Tuning a nanobody against an AsnC/Lrp family regulator

The starting design is a 119-residue nanobody set against an AsnC/Lrp family transcriptional regulator from Paracoccaceae. All structures and binding effects here are computed, not measured.

Target sequence: MRCVFVQFRCQPGKTYEVADAIYAREVVSELYSTSGDYDLIAKVYIPEEADVGHWLTGALFDIPGISRTLTTMTFKAF

Starting nanobody: QVQLQESGGGLVQAGGSLRLSCAASGFTVSISTMGWYRQAPGKEREFVAWIFRNGKTDYADSVKGRFTISRDNAKNTVYLQMNSLKPEDTAVYYCARYALLHDYGYLYWGQGTQVTVSS

Here is the predicted structure of the unmutated complex.
């Protein structure tokens, strides 16, 4: 499994609705609200053999109310 | 207890078609992220297709347009329809289920079914 972090910018007033939808997809291990340019950050486990962009698009990015995403790849956990 | 049983493999001529089945127990397929992988002799296991919880699908470039993943809620079964088969599609095909367990992602695997495409 590959661990990535995904930040979500949500449409105004949609953050809790988007967060609920993200959890319902059952692919996110941790989800937090954040300050700054993004509203949510998620920890996602992706199969090693999967294309990260295709996996995230299929699993999460069709959720209504998302205006922007940023995916951070990881290499090593300490 | 989670179990995945593949079936429908066999010998087929190039250009032919085959439909694989993955019968599942211990969880509900219609709300699960399910996939197919394959492994040819001497090669690493490779991604073939996913069907996500919301019903969206994704495919490896090498099978796109030829293979279709689907599911049947009444039979709790995932399918892989394989058309226009080529000798390079010869492999053991595995059904997979994505699940979160104690905040970690896991893949559960079936036993595999052999597909052989003759030229």
């Amino acid at each position: 499994m590959r661990c990535v972090f995904v930040q979500f910018r949500c449409q105004p007033g949609k953050t809790y609705e988007v967060a609920d939808a993200i959890y319902a997809r059952e692919v996110v291990s941790e989800l937090y609200s954040t300050s700054g340019d993004y509203d949510l950050i998620a920890k996602v486990y992706i199969p090693e053999e999967a294309d990260v962009g295709h996996w995230l698009t299929g699993a999460l990015f069709d959720i209504p109310g998302i205006s922007r995403t940023l995916t951070t790849m990881t290499f090593k956990a300490f | 207890q989670v179990q995945l049983q593949e079936s429908g493999g066999g010998l087929v001529q190039a250009g032919g078609s085959l439909r694989l089945s993955c019968a599942a127990s211990g969880f509900t397929v219609s709300i699960s992220t399910m996939g197919w992988y394959r492994q040819a002799p001497g090669k690493e296991r490779e991604f073939v297709a996913w069907i996500f919880r919301n019903g969206k699908t994704d495919y490896a470039d090498s099978v796109k347009g030829r293979f279709t993943i689907s599911r049947d809620n009444a039979k709790n079964t995932v399918y892989l329809q394989m058309n226009s088969l080529k000798p390079e599609d010869t492999a053991v095909y595995y059904c997979a289920r994505y699940a979160l367990l104690h905040d970690y992602g896991y893949l559960y695997w079936g036993q595999g079914t052999q597909v052989t495409v003759s030229s």

Numbering runs sequentially along each chain, without an antibody scheme. In the binder's CDR2, W50 and F52 rest against target W55, D58 hydrogen-bonds to target H54, and R53 forms a salt bridge with target E26. In CDR3, Y98 nestles among target M1, V27, P47 and W55, while L100 lies against target E26 and V27. Each round mutates the working design, meaning the best one so far, and is judged against it.

Round 1. Is D103→G + G105→A expected to increase affinity for the target? Prediction: yes, an increase is expected. Alanine's methyl group settles against target M1 and Y45, which the glycine at 105 only brushed. Binder position 103 grazes target S29 and Y45 both before and after. The added packing may help, as may a more flexible, uncharged residue at 103, but their effects can't be separated. Both mutations carry forward.

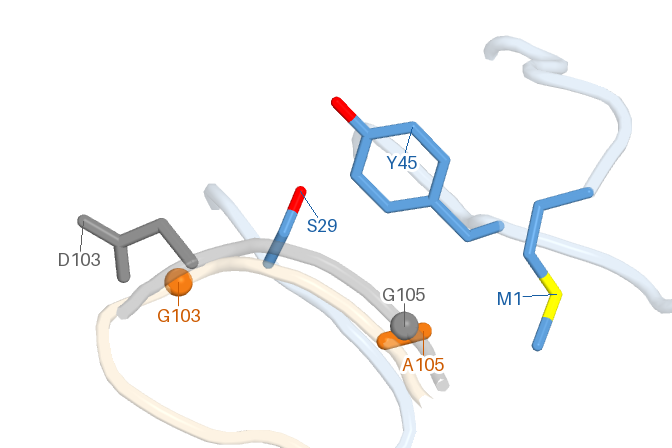
D103→G + G105→A beside target M1, S29 and Y45, with old side chains in gray, new ones in orange and target residues in blue. Throughout, dashed lines are the polar contacts of just the one model drawn; the description keeps to bonds found in a majority of the models.

Round 2. Is binding better after L100→S, or not? Prediction: better, yes. Leucine only leaned on target E26, V27 and V28. Serine keeps the valine contacts and hydrogen-bonds to the backbone of target S29, while its own backbone pairs with that of target E26. Binder R97 also gains a salt bridge to that glutamate. A small polar residue seems to suit this stretch of accessible backbone, and S100 joins the working design.

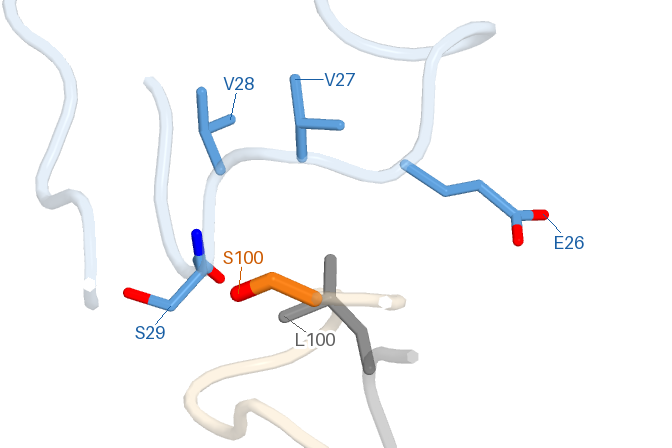
L100→S with target E26, V27, V28 and S29.

Round 3. Does S100→L + G103→D strengthen, weaken or preserve binding? Prediction: it weakens it greatly, by this estimate. Leucine gives up the hydrogen bonds to target E26 and S29, and aspartate loses the backbone bond that G103 now makes with target S29. Leucine's broader packing apparently can't replace this network. The pair is dropped.

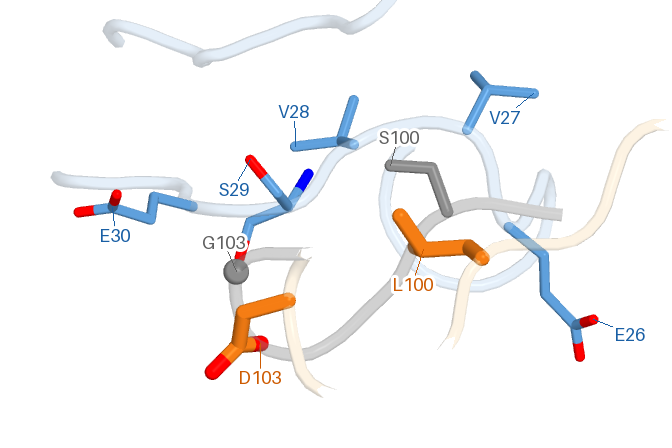
S100→L + G103→D along target E26 through E30.

Round 4. Can the W50→Y + A105→K variant out-bind the working design? Prediction: no, it falls far short. Tyrosine stays against target W55 and adds a hydrogen bond to target E49, and lysine keeps alanine's contacts with target M1 and Y45. However, binder Y98 loses its packing against target Y45 and P47. That disturbance may be the cost, though neither mutation can be blamed alone. Neither is kept.

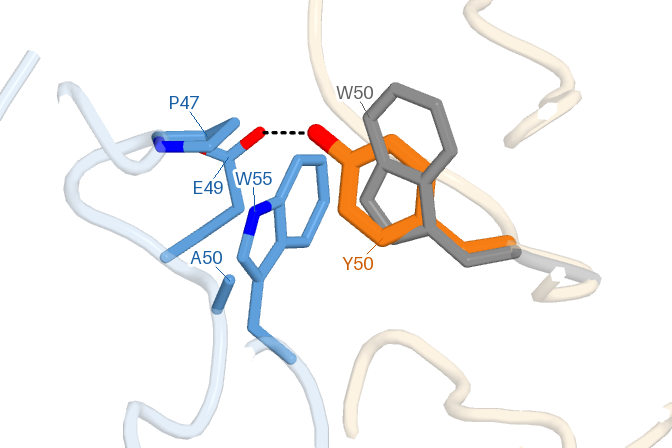
W50→Y with target P47, E49, A50 and W55.

Round 5. Is L101→K expected to raise affinity? Prediction: no, little change is expected. The binder trades leucine's contact with target Y23 for a salt bridge to target E26. The exchange appears roughly even, so L101 stays.

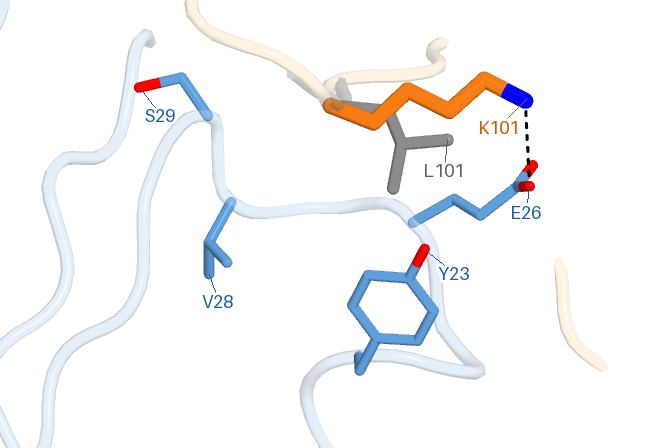
L101→K near target Y23, E26, V28 and S29.

Round 6. Is binding better after Y98→M? Prediction: no, it's far worse. Tyrosine touches target M1, V27, Y45, P47 and W55 and hydrogen-bonds to the backbone of target Y45. The methionine variant can't be placed reliably, so its contacts are unknown, but a flexible chain without a ring or hydroxyl is plausibly a poor substitute. Y98 remains.

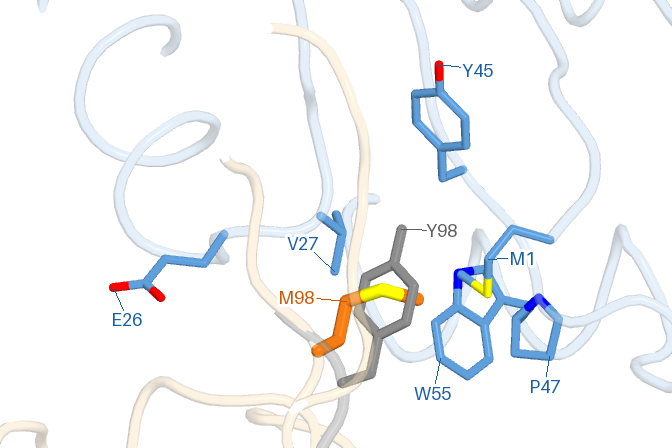
Y98→M among target M1, V27, Y45, P47 and W55.

Round 7. What is the best estimate for Y104→F: stronger, weaker or preserved binding? Prediction: preserved. Either ring only skims target S29, so the hydroxyl seems to have little to do. Binder S100 gains a backbone hydrogen bond to target V27 without a clear benefit, and the working design keeps Y104.

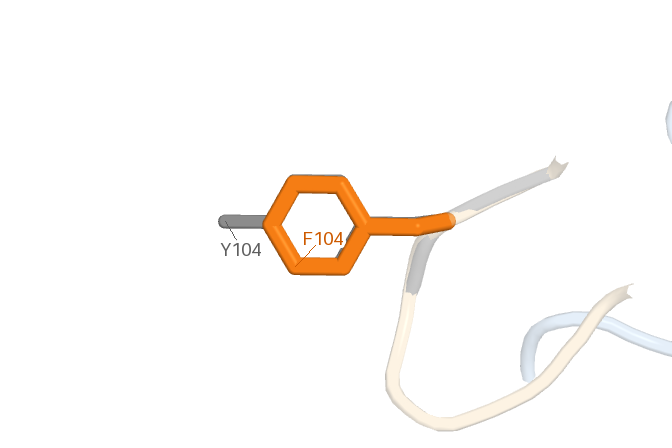
Y104→F, with no target residue close enough to draw.

Round 8. Can D58→S + Y98→N out-bind the working design? Prediction: no, it trails by a wide margin. The pair replaces both the aspartate that hydrogen-bonds to target H54 and the ring that spans target M1, V27 and W55. No dependable binding arrangement emerges. The shorter side chains may fail to reach their partners, but the loss can't be divided between them. Both are discarded.

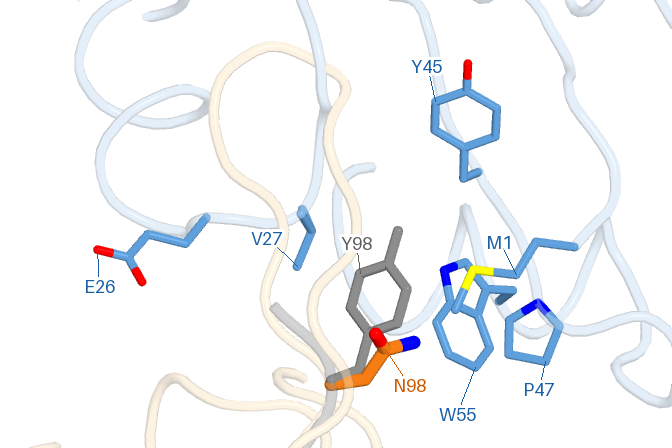
Y98→N, with the variant laid onto the earlier design's pose, near target M1, V27, Y45, P47 and W55.

Round 9. Should Y98→L + A105→R increase affinity? Prediction: no, a large decrease is expected. Both original residues lie against target M1 and Y45, and the variant's position on the target is uncertain. Losing the ring, or putting a long charged chain where a methyl sat, could each disrupt that shared patch. The working design is unchanged.

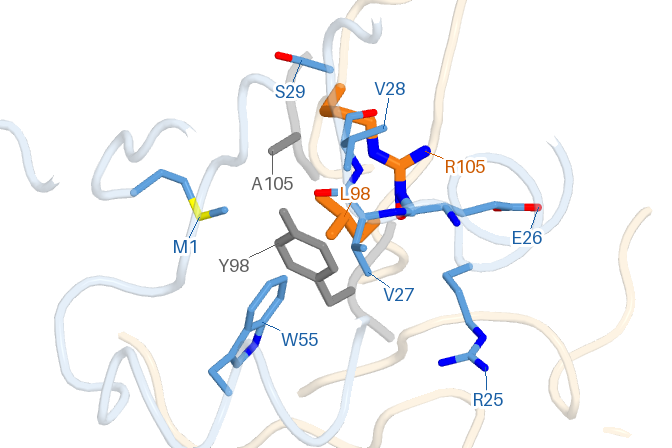
Y98→L + A105→R with target M1, R25 through S29, and W55.

Round 10. Is binding better after R53→Y, or not? Prediction: not better, about the same. In the working design, binder R53 sits against target R25, putting two positive charges close together. Tyrosine keeps the contact, removes the charge and adds a backbone hydrogen bond to target G58. The contacts don't explain why this brings no gain. R53 stays.

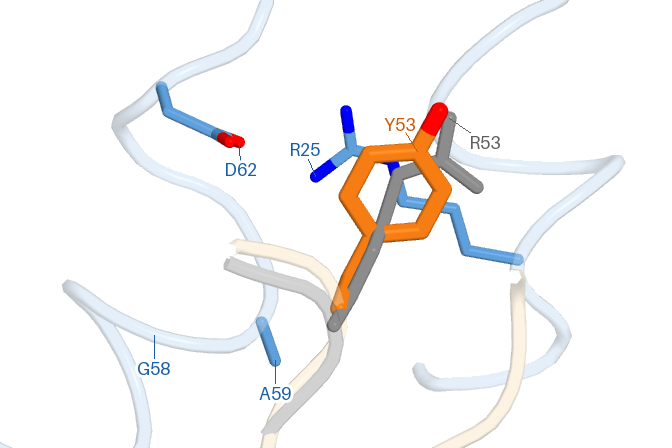
R53→Y beside target R25, G58, A59 and D62.

Round 11. Does W50→R + Y98→N strengthen, weaken or preserve binding? Prediction: it weakens it sharply. Two aromatic side chains that rest on target W55 become polar ones, and the complex can no longer be modelled with confidence. Lost hydrophobic packing is a likely cause, with each mutation's share unknown. Neither carries forward.

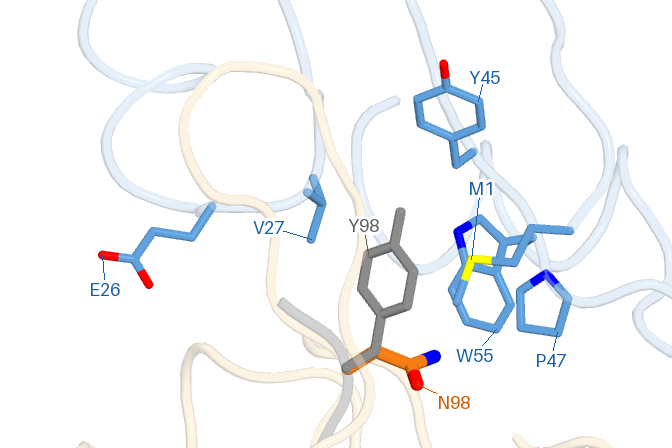
Y98→N, with the variant overlaid on the earlier design's pose, among target M1, V27, Y45, P47 and W55.

Round 12. Can the Y98→H variant out-bind the working design? Prediction: no, it falls far behind. Histidine retains the hydrogen bond to the backbone of target Y45 and still meets target M1, P47 and W55, but it loses the packing against target V27 and Y45. This suggests that a ring and a hydrogen bond aren't enough, and that tyrosine's size and hydrophobic surface matter too. Y98 is retained.

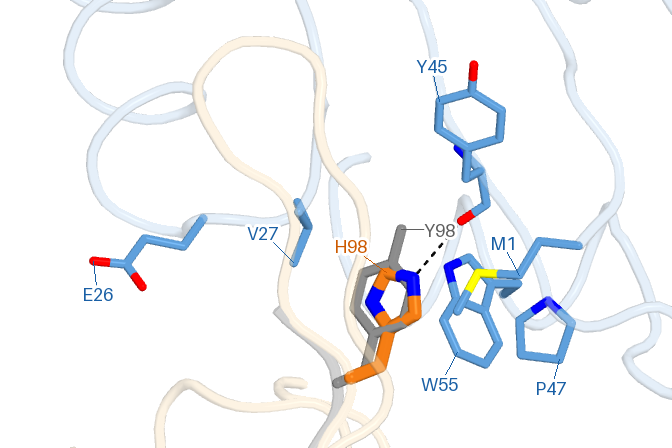
Y98→H with target M1, V27, Y45, P47 and W55.

Round 13. Is T28→P expected to increase affinity? Prediction: no, essentially no change is expected. This CDR1 position makes no lasting contact with the target as either residue. The extra backbone bond between binder S100 and target V27 appears again, still without a clear benefit. T28 stays.

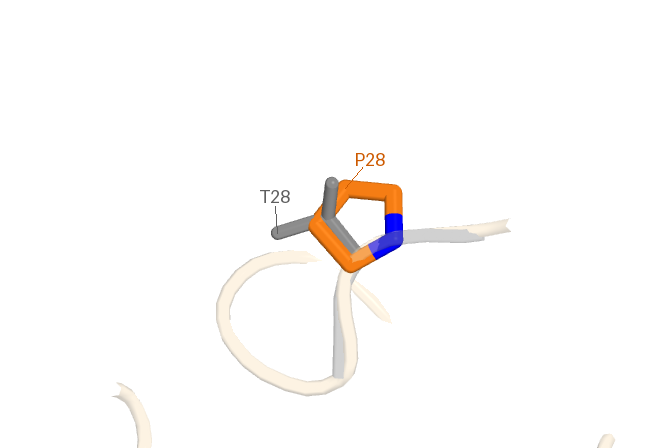
T28→P, with no target residue near enough to show.

Round 14. Is binding better after Y98→L + Y104→N? Prediction: no, it's much worse. Binder Y104 only grazed target S29, whereas Y98 had broad packing and a hydrogen bond that leucine's side chain can't make. The single mutations at 98 make that site the likelier cause, but there is no trustworthy structure, and a cost at 104 can't be excluded. Both are dropped.

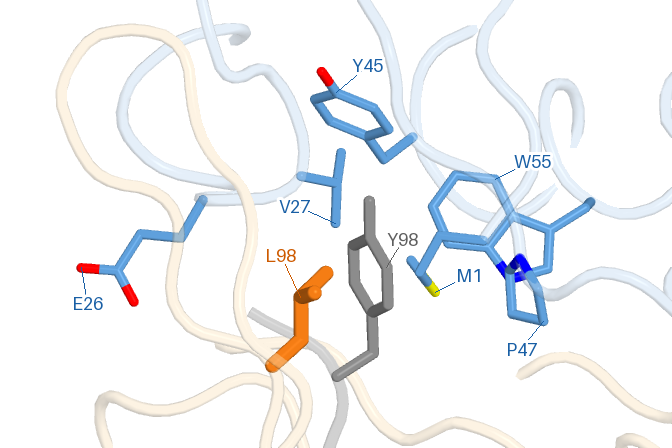
Y98→L near target M1, V27, Y45, P47 and W55.

Round 15. Will Y98→L + S100→Q strengthen, weaken or preserve binding? Prediction: it weakens it greatly, by this estimate. Leucine loses tyrosine's hydrogen bond and its packing against target V27 and Y45. Glutamine reaches both of those residues and bonds to their backbones, but gives up serine's bond to target S29. Binder A105 also loses touch with target M1. Whatever glutamine contributes alone, its new contacts don't rescue the pair, which is set aside.

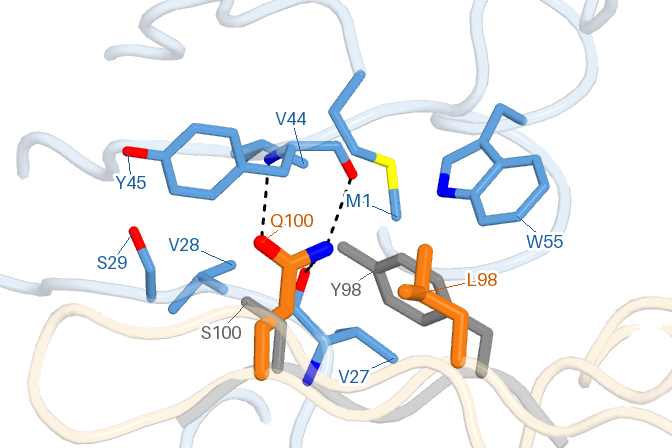
Y98→L + S100→Q with target M1, V27, S29, V44, Y45 and W55.

Round 16. Can T33→I + A99→K out-bind the working design? Prediction: yes, it can. Threonine touched only target W55, while isoleucine extends to target V27 and A59, a good match for that nonpolar patch. Lysine forms a salt bridge with target E26, which alanine hardly reached. Either or both may drive the gain, which comes despite binder Y37 letting go of target E49. Both carry forward.

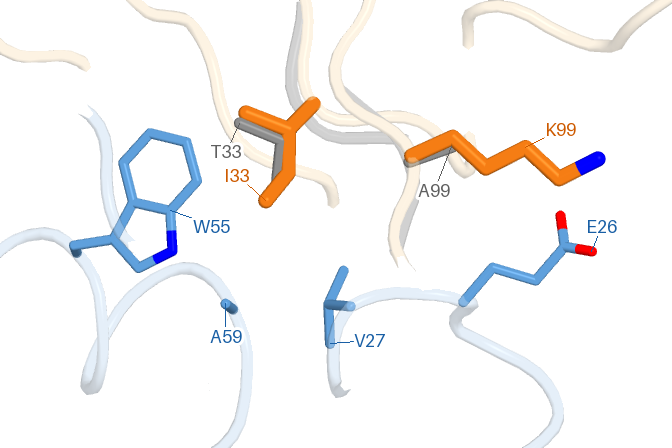
T33→I + A99→K with target E26, V27, W55 and A59.

Round 17. Is F52→Y expected to raise affinity? Prediction: no, it should stay about the same. The ring remains against target W55 and G58 and now also touches target H54, while binder Y37 regains its hydrogen bond to target E49. These additions bring no evident advantage, so F52 stays.

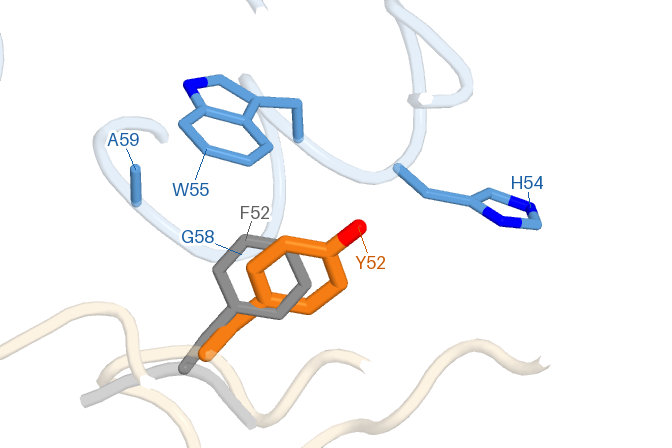
F52→Y beside target H54, W55, G58 and A59.

Round 18. With I33 and K99 in place, is binding better after S100→L + G103→D? Prediction: no, it's far worse. The hydrogen bonds these positions make to the backbone of target E26, V27 and S29 disappear. Binder I33 also slips off target V27 and A59, and binder R97 loses its salt bridge. As in round 3, the backbone pairing seems to matter, and the mutations are rejected.

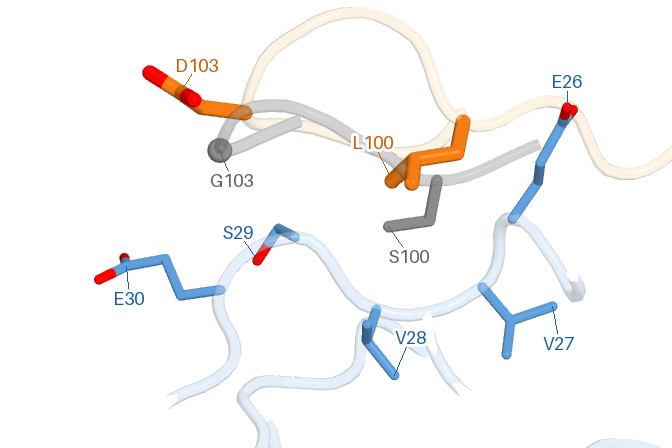
S100→L + G103→D beside target E26 through E30.

The best design overall comes from round 16 and carries T33→I + A99→K + L100→S + D103→G + G105→A. It is predicted to bind far better than the start, with a confidently modelled interface.

Final nanobody: QVQLQESGGGLVQAGGSLRLSCAASGFTVSISIMGWYRQAPGKEREFVAWIFRNGKTDYADSVKGRFTISRDNAKNTVYLQMNSLKPEDTAVYYCARYKSLHGYAYLYWGQGTQVTVSS

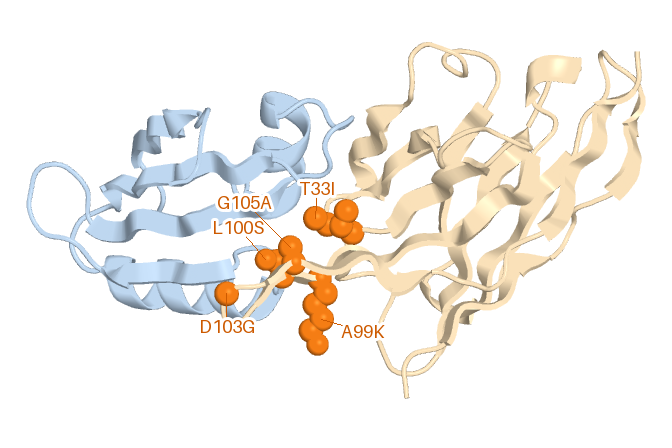
The final complex, with the target in pale blue, the binder in pale orange and side chains that differ from the start as orange spheres.

So what does this target want? The predictions favor tyrosine at binder position 98, packed against target M1, V27 and W55 and hydrogen-bonded to the backbone of target Y45. They also favor small CDR3 residues, serine at 100 and glycine at 103, which appear to let the loop pair with the target backbone from E26 to S29.

Around that core, the favored design covers target W55 with nonpolar I33 and aromatic rings at 50 and 52, sets a small alanine at 105 against target M1 and Y45, and offers positive R97 and K99 to target E26. The evidence for I33, K99, G103 and A105 comes only from paired mutations. Binder positions 28, 52, 53, 101 and 104 each tolerate the one single substitution tried.

The predictions argue against replacing Y98, even with histidine, and against restoring leucine at 100 together with aspartate at 103. Long positive side chains at 105 and replacements for W50 are also suspect, though neither is tested alone.